The binder covers a largely nonpolar surface on a WYL domain-containing protein from Enterobacteriaceae, where several strands and a nearby helix present aromatic and aliphatic side chains. It is a minibinder of 93 residues and meets this surface with its third and fourth helices.

Target sequence: MQRKQALVVDYRSMTNEPAIRTLYPTAFAHDGHRWHVRAYCFKSKMFKDFVLGRFFKIVEFVSPPTSIPQDVDWNTFIDVVIGPNPNYDMNKRLSIEHDYQMVKGEAKIHIRKAQLYYLNRRLNLDINSDGSIDDKQQIIMLRIDESKTY

Starting binder sequence: DYDDFDDLDELLDKLYRALLKFIKSDDDDDVFEVLRNLLKGNGPEKTEKIEEKMNEAIIEALLSGVSAKKIEKSMDKFMKKFLKELKKEKKKR

Here is the predicted structure of the unmutated complex.
């Protein structure tokens, strides 16, 4: 469904000067801590994620853009394949497999590509830069399978 | 597997209206009852369709001038209940 309006918002970024943004919102997502607005940014001419709580004030409503690019990352689905920390002993690995309902040591999490950052933050799937895996990390990302259909 | 498309579409429309009313006015009389009714039964497609209605309601609230702080508060409460009800329905399977 195409939205009939865009909004002008006073957006307060931690890393940027407060700035007026003209945004065409298309979706919302929660990253485990905060709500994010997926929106086409008129200035940048691209889709970006904005923290909803940083919308200090909605200044006005304006006409939607006449055309926008496809939001490729939002419309691309991926399967994030996870498995237990391989450094865990057999009992721990079996418990993790049970907790995540894994089959043959794997579980698939079907998400939009744009949501990968939120998933990684929620599940703590990153490994150390030297390739080591923290003992507290229960699961790791084994691979990402991209899907070109729905 | 739930095959009554008219009932599902009606419940989803009720969810949208109830959620939008909840966001706009803190009136939660209907929203959680409709949510519970939607989550009864089966099908991963229900969760996706609920999410679509959530997005529609949030965007409409934002475009209607509801403050971001108010939307956050309402949606945090809704999501907490949604996840609780999802856990209940998964245990029944």
């Amino acid at each position: 469904m195409q939205r009939k309006q865009a909004l002008v918002v006073d957006y307060r970024s931690m890393t940027n000067e407060p700035a007026i943004r003209t945004l065409y919102p298309t979706a919302f997502a929660h990253d485990g801590h905060r709500w994010h607005v997926r929106a086409y940014c008129f200035k940048s001419k691209m889709f970006k994620d904005f923290v909803l709580g940083r919308f200090f004030k909605i200044v006005e409503f304006v006409s939607p853009p006449t055309s926008i690019p496809q939001d490729v990352d939002w419309n691309t689905f991926i399967d994030v394949v996870i498995g237990p920390n391989p450094n865990y002993d057999m009992n721990k690995r079996l418990s993790i497999e049970h907790d995540y309902q894994m089959v043959k040591g794997e579980a698939k999490i079907h998400i939009r590509k744009a949501q990968l950052y939120y998933l990684n933050r929620r599940l703590n799937l990153d490994i150390n830069s030297d390739g080591s895996i923290d003992d507290k990390q229960q699961i790791i990302m084994l691979r990402i399978d991209e899907s070109k259909t729905y | 597997d739930y095959d009554d498309f008219d009932d599902l579409d009606e419940l989803l429309d009720k969810l949208y209206r109830a959620l939008l009313k909840f966001i706009k006015s803190d009136d939660d009389d209907d929203v959680f009852e409709v949510l519970r009714n939607l989550l009864k039964g089966n099908g991963p497609e229900k969760t996706e369709k609920i999410e679509e209605k959530m997005n529609e309601a949030i965007i409409e609230a934002l475009l209607s001038g509801v403050s971001a702080k108010k939307i956050e508060k309402s949606m945090d409460k809704f999501m907490k209940k949604f996840l609780k009800e999802l856990k209940k329905e998964k245990k029944k399977r």

All structures here are computed, so every effect on binding is a prediction and not a measurement. At the start, binder helix 3 lies across the strands bearing target Leu7, Pro25 and Phe28, while helix 4 runs past target Leu52 and Trp35. Each variant is made from, and compared with, the best design up to that point, called the working design. Mutations always refer to the binder.

The first variant, p.Glu72Asn, alters a helix 4 glutamate that rests against target Leu52 and hydrogen-bonds to the backbone of target Gly53. Its predicted binding roughly parallels that of the working design, and it is not retained. Asparagine keeps the Leu52 contact but loses the hydrogen bond, which suggests that this bond contributes little.

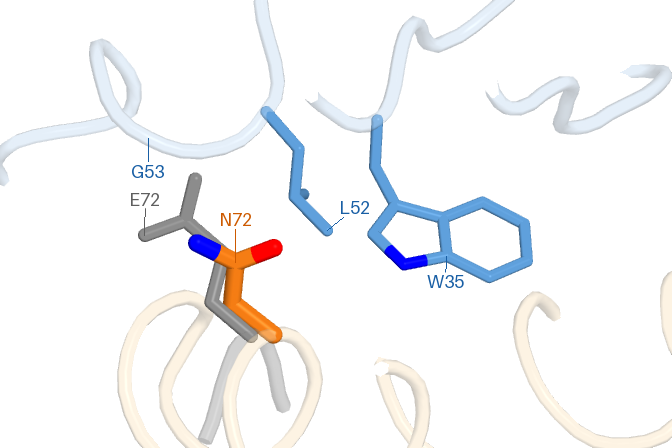
The p.Glu72Asn site, with the old side chain in gray, the new one in orange, and target Trp35, Leu52 and Gly53 in blue. These views use one predicted model apiece and draw its polar contacts as dashes; a bond that most other predictions lack is treated as absent in the text.

In p.Glu72Tyr, the same glutamate beside target Leu52 and Gly53 becomes aromatic. Modelling indicates a weaker interface, so glutamate stays. The complex has no reliable geometry from which to read contacts, but since the smaller asparagine is tolerated, the ring may be too bulky so near the target backbone.

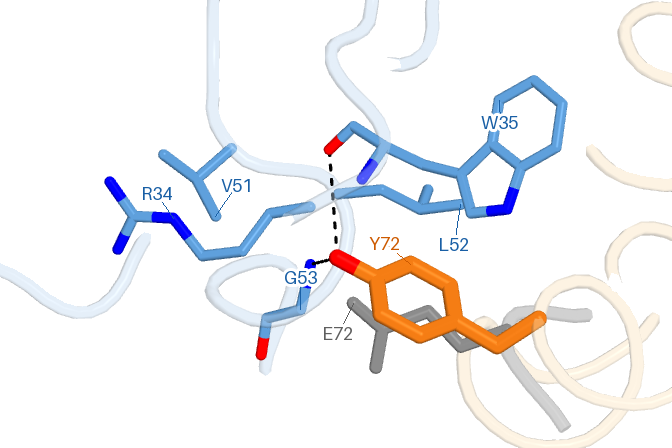
The p.Glu72Tyr site with target Arg34, Trp35, Val51, Leu52 and Gly53.

One turn along helix 4, p.Met75Ala shortens a methionine that leans on target Trp35. This mutation is predicted to favor binding and enters the working design. Ala75 touches both Trp35 and Phe28 of the target, although binder Ile59 loses contact with target Thr26. That a smaller residue gains a neighbor suggests that the helix can now settle closer to the aromatic pair.

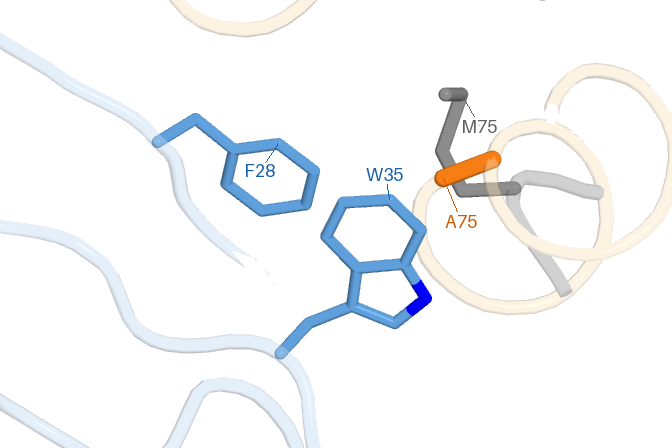
The p.Met75Ala site beside target Phe28 and Trp35.

The variant p.Gly65Phe changes the loop between helices 3 and 4, where glycine only grazes target Phe61. Relative to the working design, the computed association is much weaker, and glycine is kept. No dependable binding mode emerges. The turn may require backbone angles that glycine adopts most easily, or it may lack room for a ring.

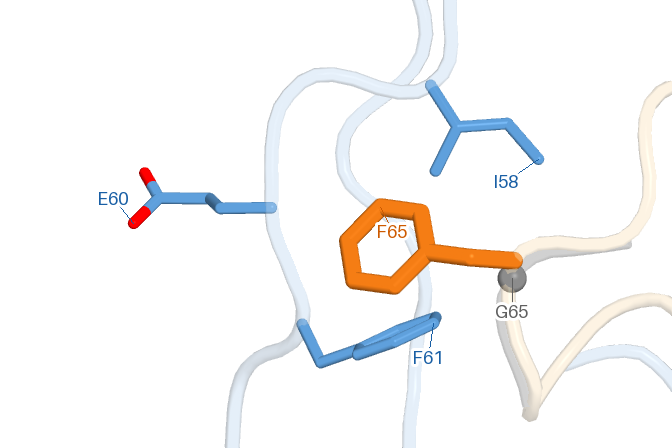
The p.Gly65Phe site with target Ile58, Glu60 and Phe61.

In helix 3, p.Leu62Arg replaces a leucine nestled among target Leu7, Val37 and Phe55. Placed in the working design, it shifts predicted binding sharply for the worse and is discarded. The binder can no longer be positioned with confidence, plausibly because this nonpolar pocket offers nothing to compensate for burying a charge.

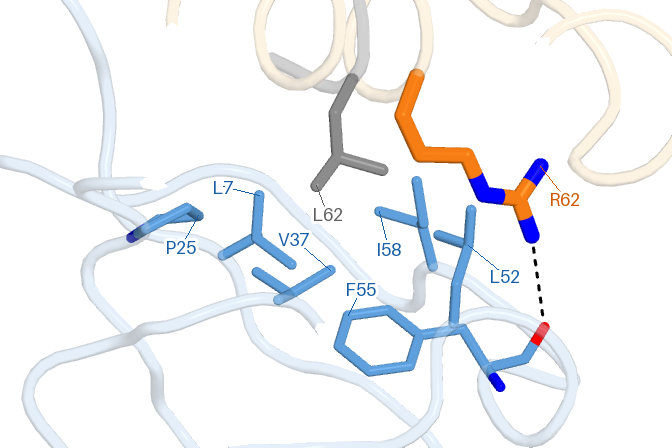
The p.Leu62Arg site among target Leu7, Pro25, Val37, Leu52, Phe55 and Ile58.

With p.Leu62Ala, the leucine touching target Leu7, Val37 and Phe55 is instead trimmed to a methyl side chain. So edited, the binder is expected to bind far less strongly, and leucine remains. Again the bound arrangement is uncertain. Because alanine adds no charge, the two substitutions together imply that the pocket needs to be filled by a sizeable nonpolar group.

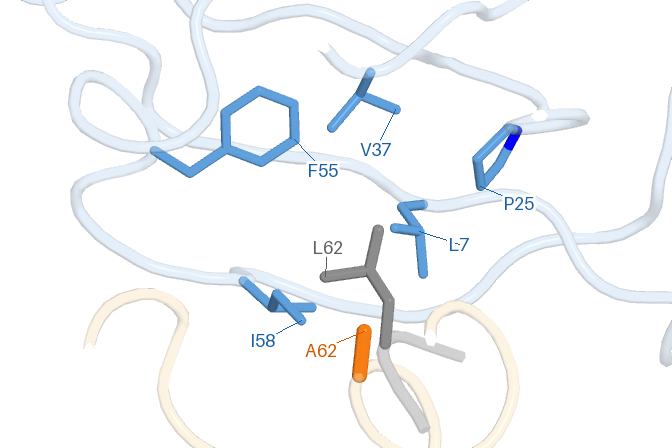
The p.Leu62Ala site among target Leu7, Pro25, Val37, Phe55 and Ile58.

The variant p.Glu60Gln + p.Asp76Val removes two acidic groups: Glu60 in helix 3 has no persistent target partner, while Asp76 in helix 4 hydrogen-bonds to target Trp35. Its predicted binding falls far below that of the working design, and neither mutation is kept. No trustworthy placement is obtained. A valine side chain cannot accept a hydrogen bond from the indole, which offers one explanation, but the two effects cannot be separated.

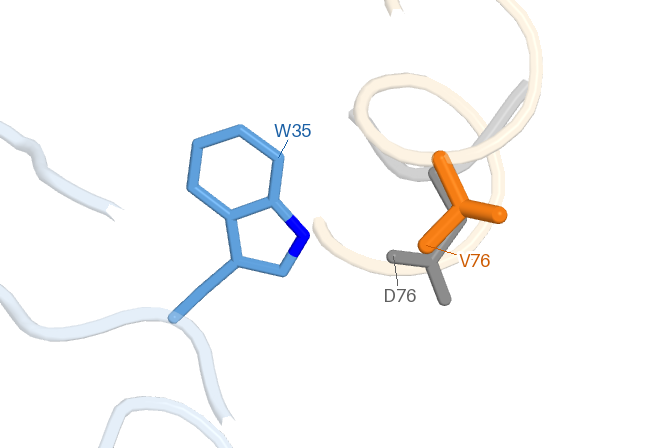
The p.Asp76Val site beside target Trp35.

The mutation p.Asn55Ser concerns a helix 3 asparagine that lies against target Phe28 and hydrogen-bonds to its backbone. The model reports a stronger interface, and serine is carried forward. Ser55 preserves both interactions, and binder Ile59 gains contact with target Phe28. The shorter polar side chain probably satisfies the backbone while letting the helix fit more snugly against the strand.

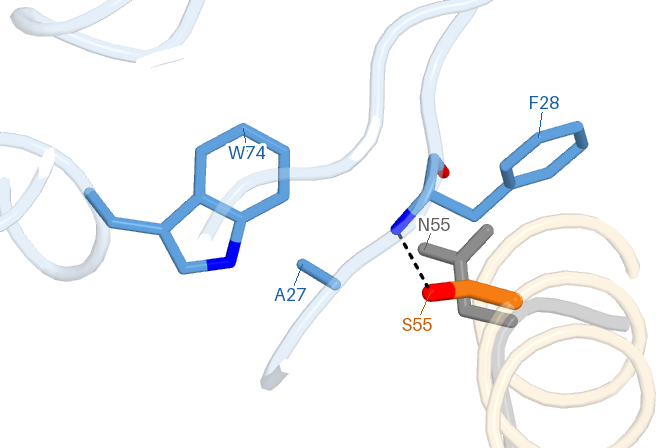
The p.Asn55Ser site with target Ala27, Phe28 and Trp74.

In p.Ile58Trp + p.Ile71Phe, two binder isoleucines become aromatic. Ile58 in helix 3 touches target Phe28, and Ile71 in helix 4 touches target Phe28 and Leu52. The pair is predicted to disfavor binding strongly and is dropped. Both rings keep those partners, but binder Met54, Ser55 and Leu62 lose their packing against target Trp35, Phe28 and Phe55, respectively. New contacts form from binder Glu45, Glu48 and Leu63 to target Tyr150, Phe77 and Phe61. The added bulk may displace the helices from their central fit, though neither mutation can be blamed alone.

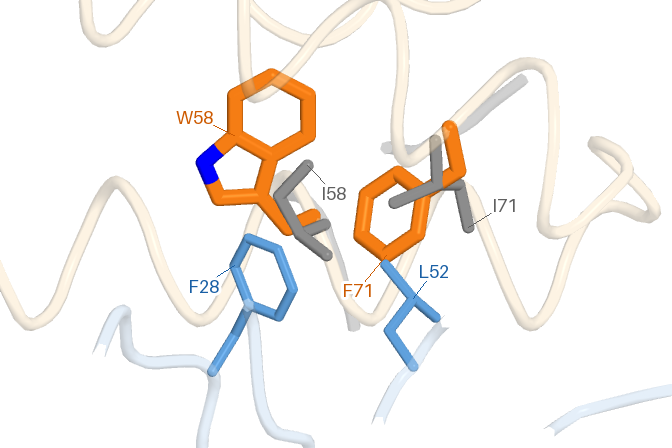
The p.Ile58Trp + p.Ile71Phe sites with target Phe28 and Leu52.

The variant p.Asp28Glu lengthens an acidic loop residue that has no lasting contact with the target. Relative to the working design, the computed association is essentially unaltered, so aspartate stays. Glutamate finds no steady partner either, as might be expected of a conservative change away from the interface.

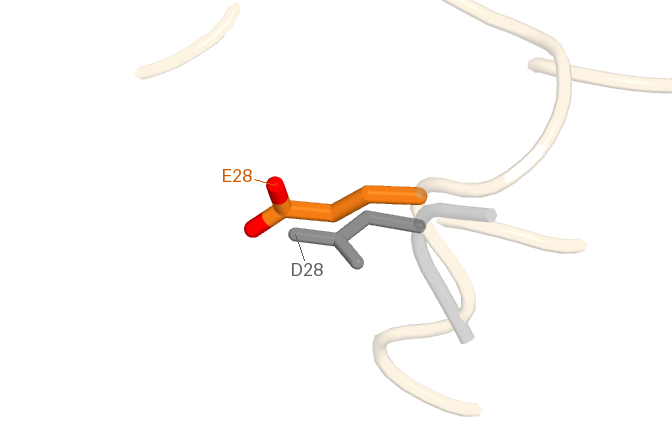
The p.Asp28Glu site, with no target residue near enough to be drawn.

The mutation p.Ala75Met returns methionine to the helix 4 position where alanine touches target Phe28 and Trp35. Introduced into the working design, which now contains Ser55, it shifts predicted binding unfavorably, and alanine is retained. Met75 touches only Trp35. Binder Ser55, Ile58 and Ile59 gain contacts with target Ala27, Trp35 and Thr26, respectively, but binder Leu62 parts from target Val37. Target Arg3 also loses a salt bridge with binder Glu60 and a hydrogen bond to the backbone of binder Glu56. The exchange thus favors alanine in both directions, apparently because the longer side chain changes how helix 3 is seated.

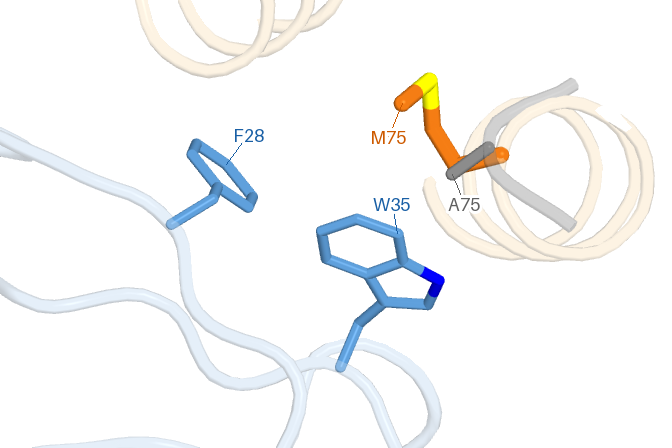
The p.Ala75Met site beside target Phe28 and Trp35.

The variant p.Ile58Met + p.Ile59Leu alters neighbors in helix 3, of which Ile58 touches target Phe28 and Ile59 touches target Arg3, Pro25, Ala27 and Phe28. With both mutations, the binder is expected to bind more strongly, and this becomes the working design. Met58 spans target Phe28 and Trp35, while Leu59 trades target Ala27 for Thr26. Binder Leu62 exchanges target Val37 and Phe55 for target Pro25, Phe28 and Ile58, and binder Leu63 leaves target Gln5. Removing β-branching may suit the helix and let the side chains adapt to the surface, but the gain can be assigned only to the pair.

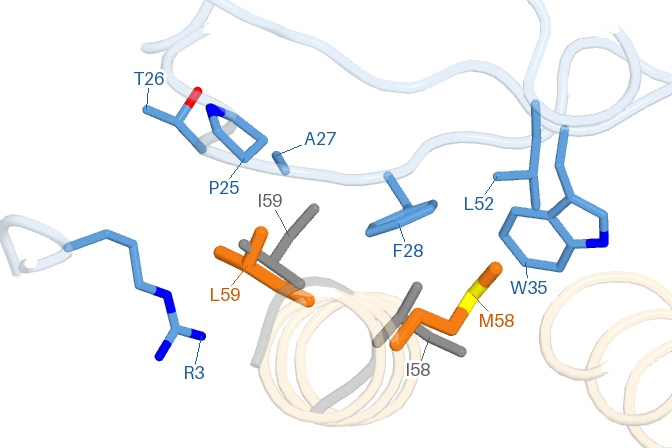
The p.Ile58Met + p.Ile59Leu sites with target Arg3, Pro25, Thr26, Ala27, Phe28, Trp35 and Leu52.

Early in helix 4, p.Ala68Leu enlarges an alanine that sits against target Leu52 and Phe55. Its predicted binding is about level with that of the working design, which is left unchanged. Leucine keeps both partners and reaches target Ile58, but binder Leu62 loses target Phe28 and Ile58, and binder Glu48 loses a hydrogen bond to target His110. The gains and losses appear to cancel.

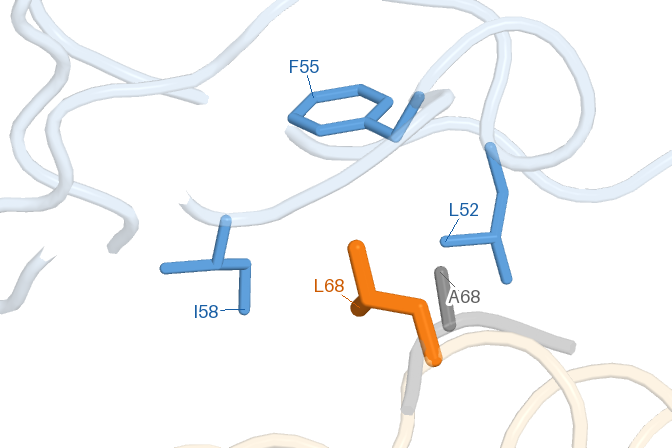
The p.Ala68Leu site with target Leu52, Phe55 and Ile58.

The mutation p.Asp27Glu affects another loop aspartate without a stable target contact. In the model it leaves the interface about as strong as before, and it is not adopted. Glu27 likewise fails to engage the target, and the unchanged charge presumably preserves any longer-range electrostatic effect.

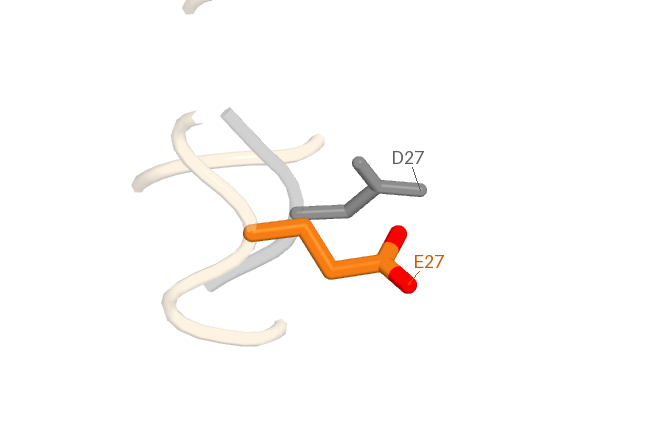
The p.Asp27Glu site, with no target residue within drawing range.

In p.Leu59Ser, a small polar residue replaces the helix 3 leucine that covers target Arg3, Pro25, Thr26 and Phe28. The mutation is predicted to disfavor binding heavily, so leucine stays. Serine retains only Phe28. Binder Leu63 picks up target Gln5 and Pro25, but binder Ala68 and Glu72 lose target Phe55 and Leu52, respectively. Nonpolar bulk at position 59 therefore seems to help seat both helices.

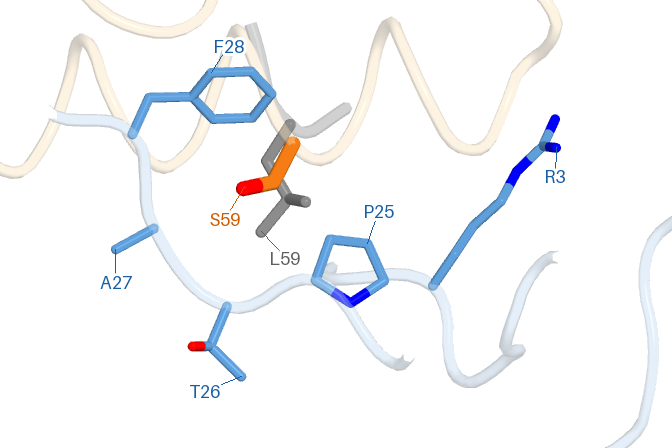
The p.Leu59Ser site with target Arg3, Pro25, Thr26, Ala27 and Phe28.

The best design overall is p.Asn55Ser + p.Ile58Met + p.Ile59Leu + p.Met75Ala. Its predicted binding is far better than that of the starting binder, and its interface is modelled with confidence.

Final binder sequence: DYDDFDDLDELLDKLYRALLKFIKSDDDDDVFEVLRNLLKGNGPEKTEKIEEKMSEAMLEALLSGVSAKKIEKSADKFMKKFLKELKKEKKKR

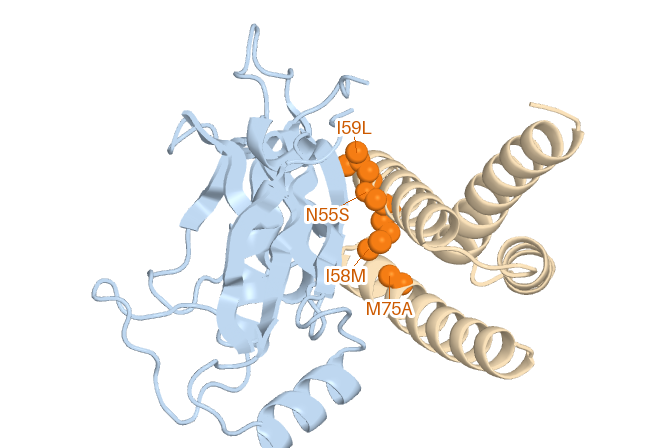
The final complex, with the target in pale blue, the binder in pale orange and the side chains that differ from the start as orange spheres.

For this target, the predictions favor a closely fitted aliphatic face over the strands bearing Pro25, Phe28 and Trp35. Binder positions 59 and 62 carry much of that fit, and each calls for a nonpolar side chain about the size of leucine. Methionine suits position 58, at least alongside Leu59. Close to the target's aromatic pair, smaller residues are preferred: alanine at 75, and at 55 a serine that can still hydrogen-bond to the backbone of target Phe28. Polar contacts border this core, with binder Glu48, Glu52, Glu60 and Asp76 meeting target His110, Arg112, Arg3 and Trp35, respectively, although none of these is tested alone.

There is latitude for leucine at binder position 68, asparagine at 72 and glutamate at 27 or 28, without evident gain. The predictions argue against charge or truncation at 62, a small polar residue at 59, methionine at 75, and aromatic rings at 65, at 72, or at 58 and 71 together. They also disfavor replacing the acids at 60 and 76 together. Matching each side chain's size and polarity to its site appears to matter more than adding hydrophobic bulk.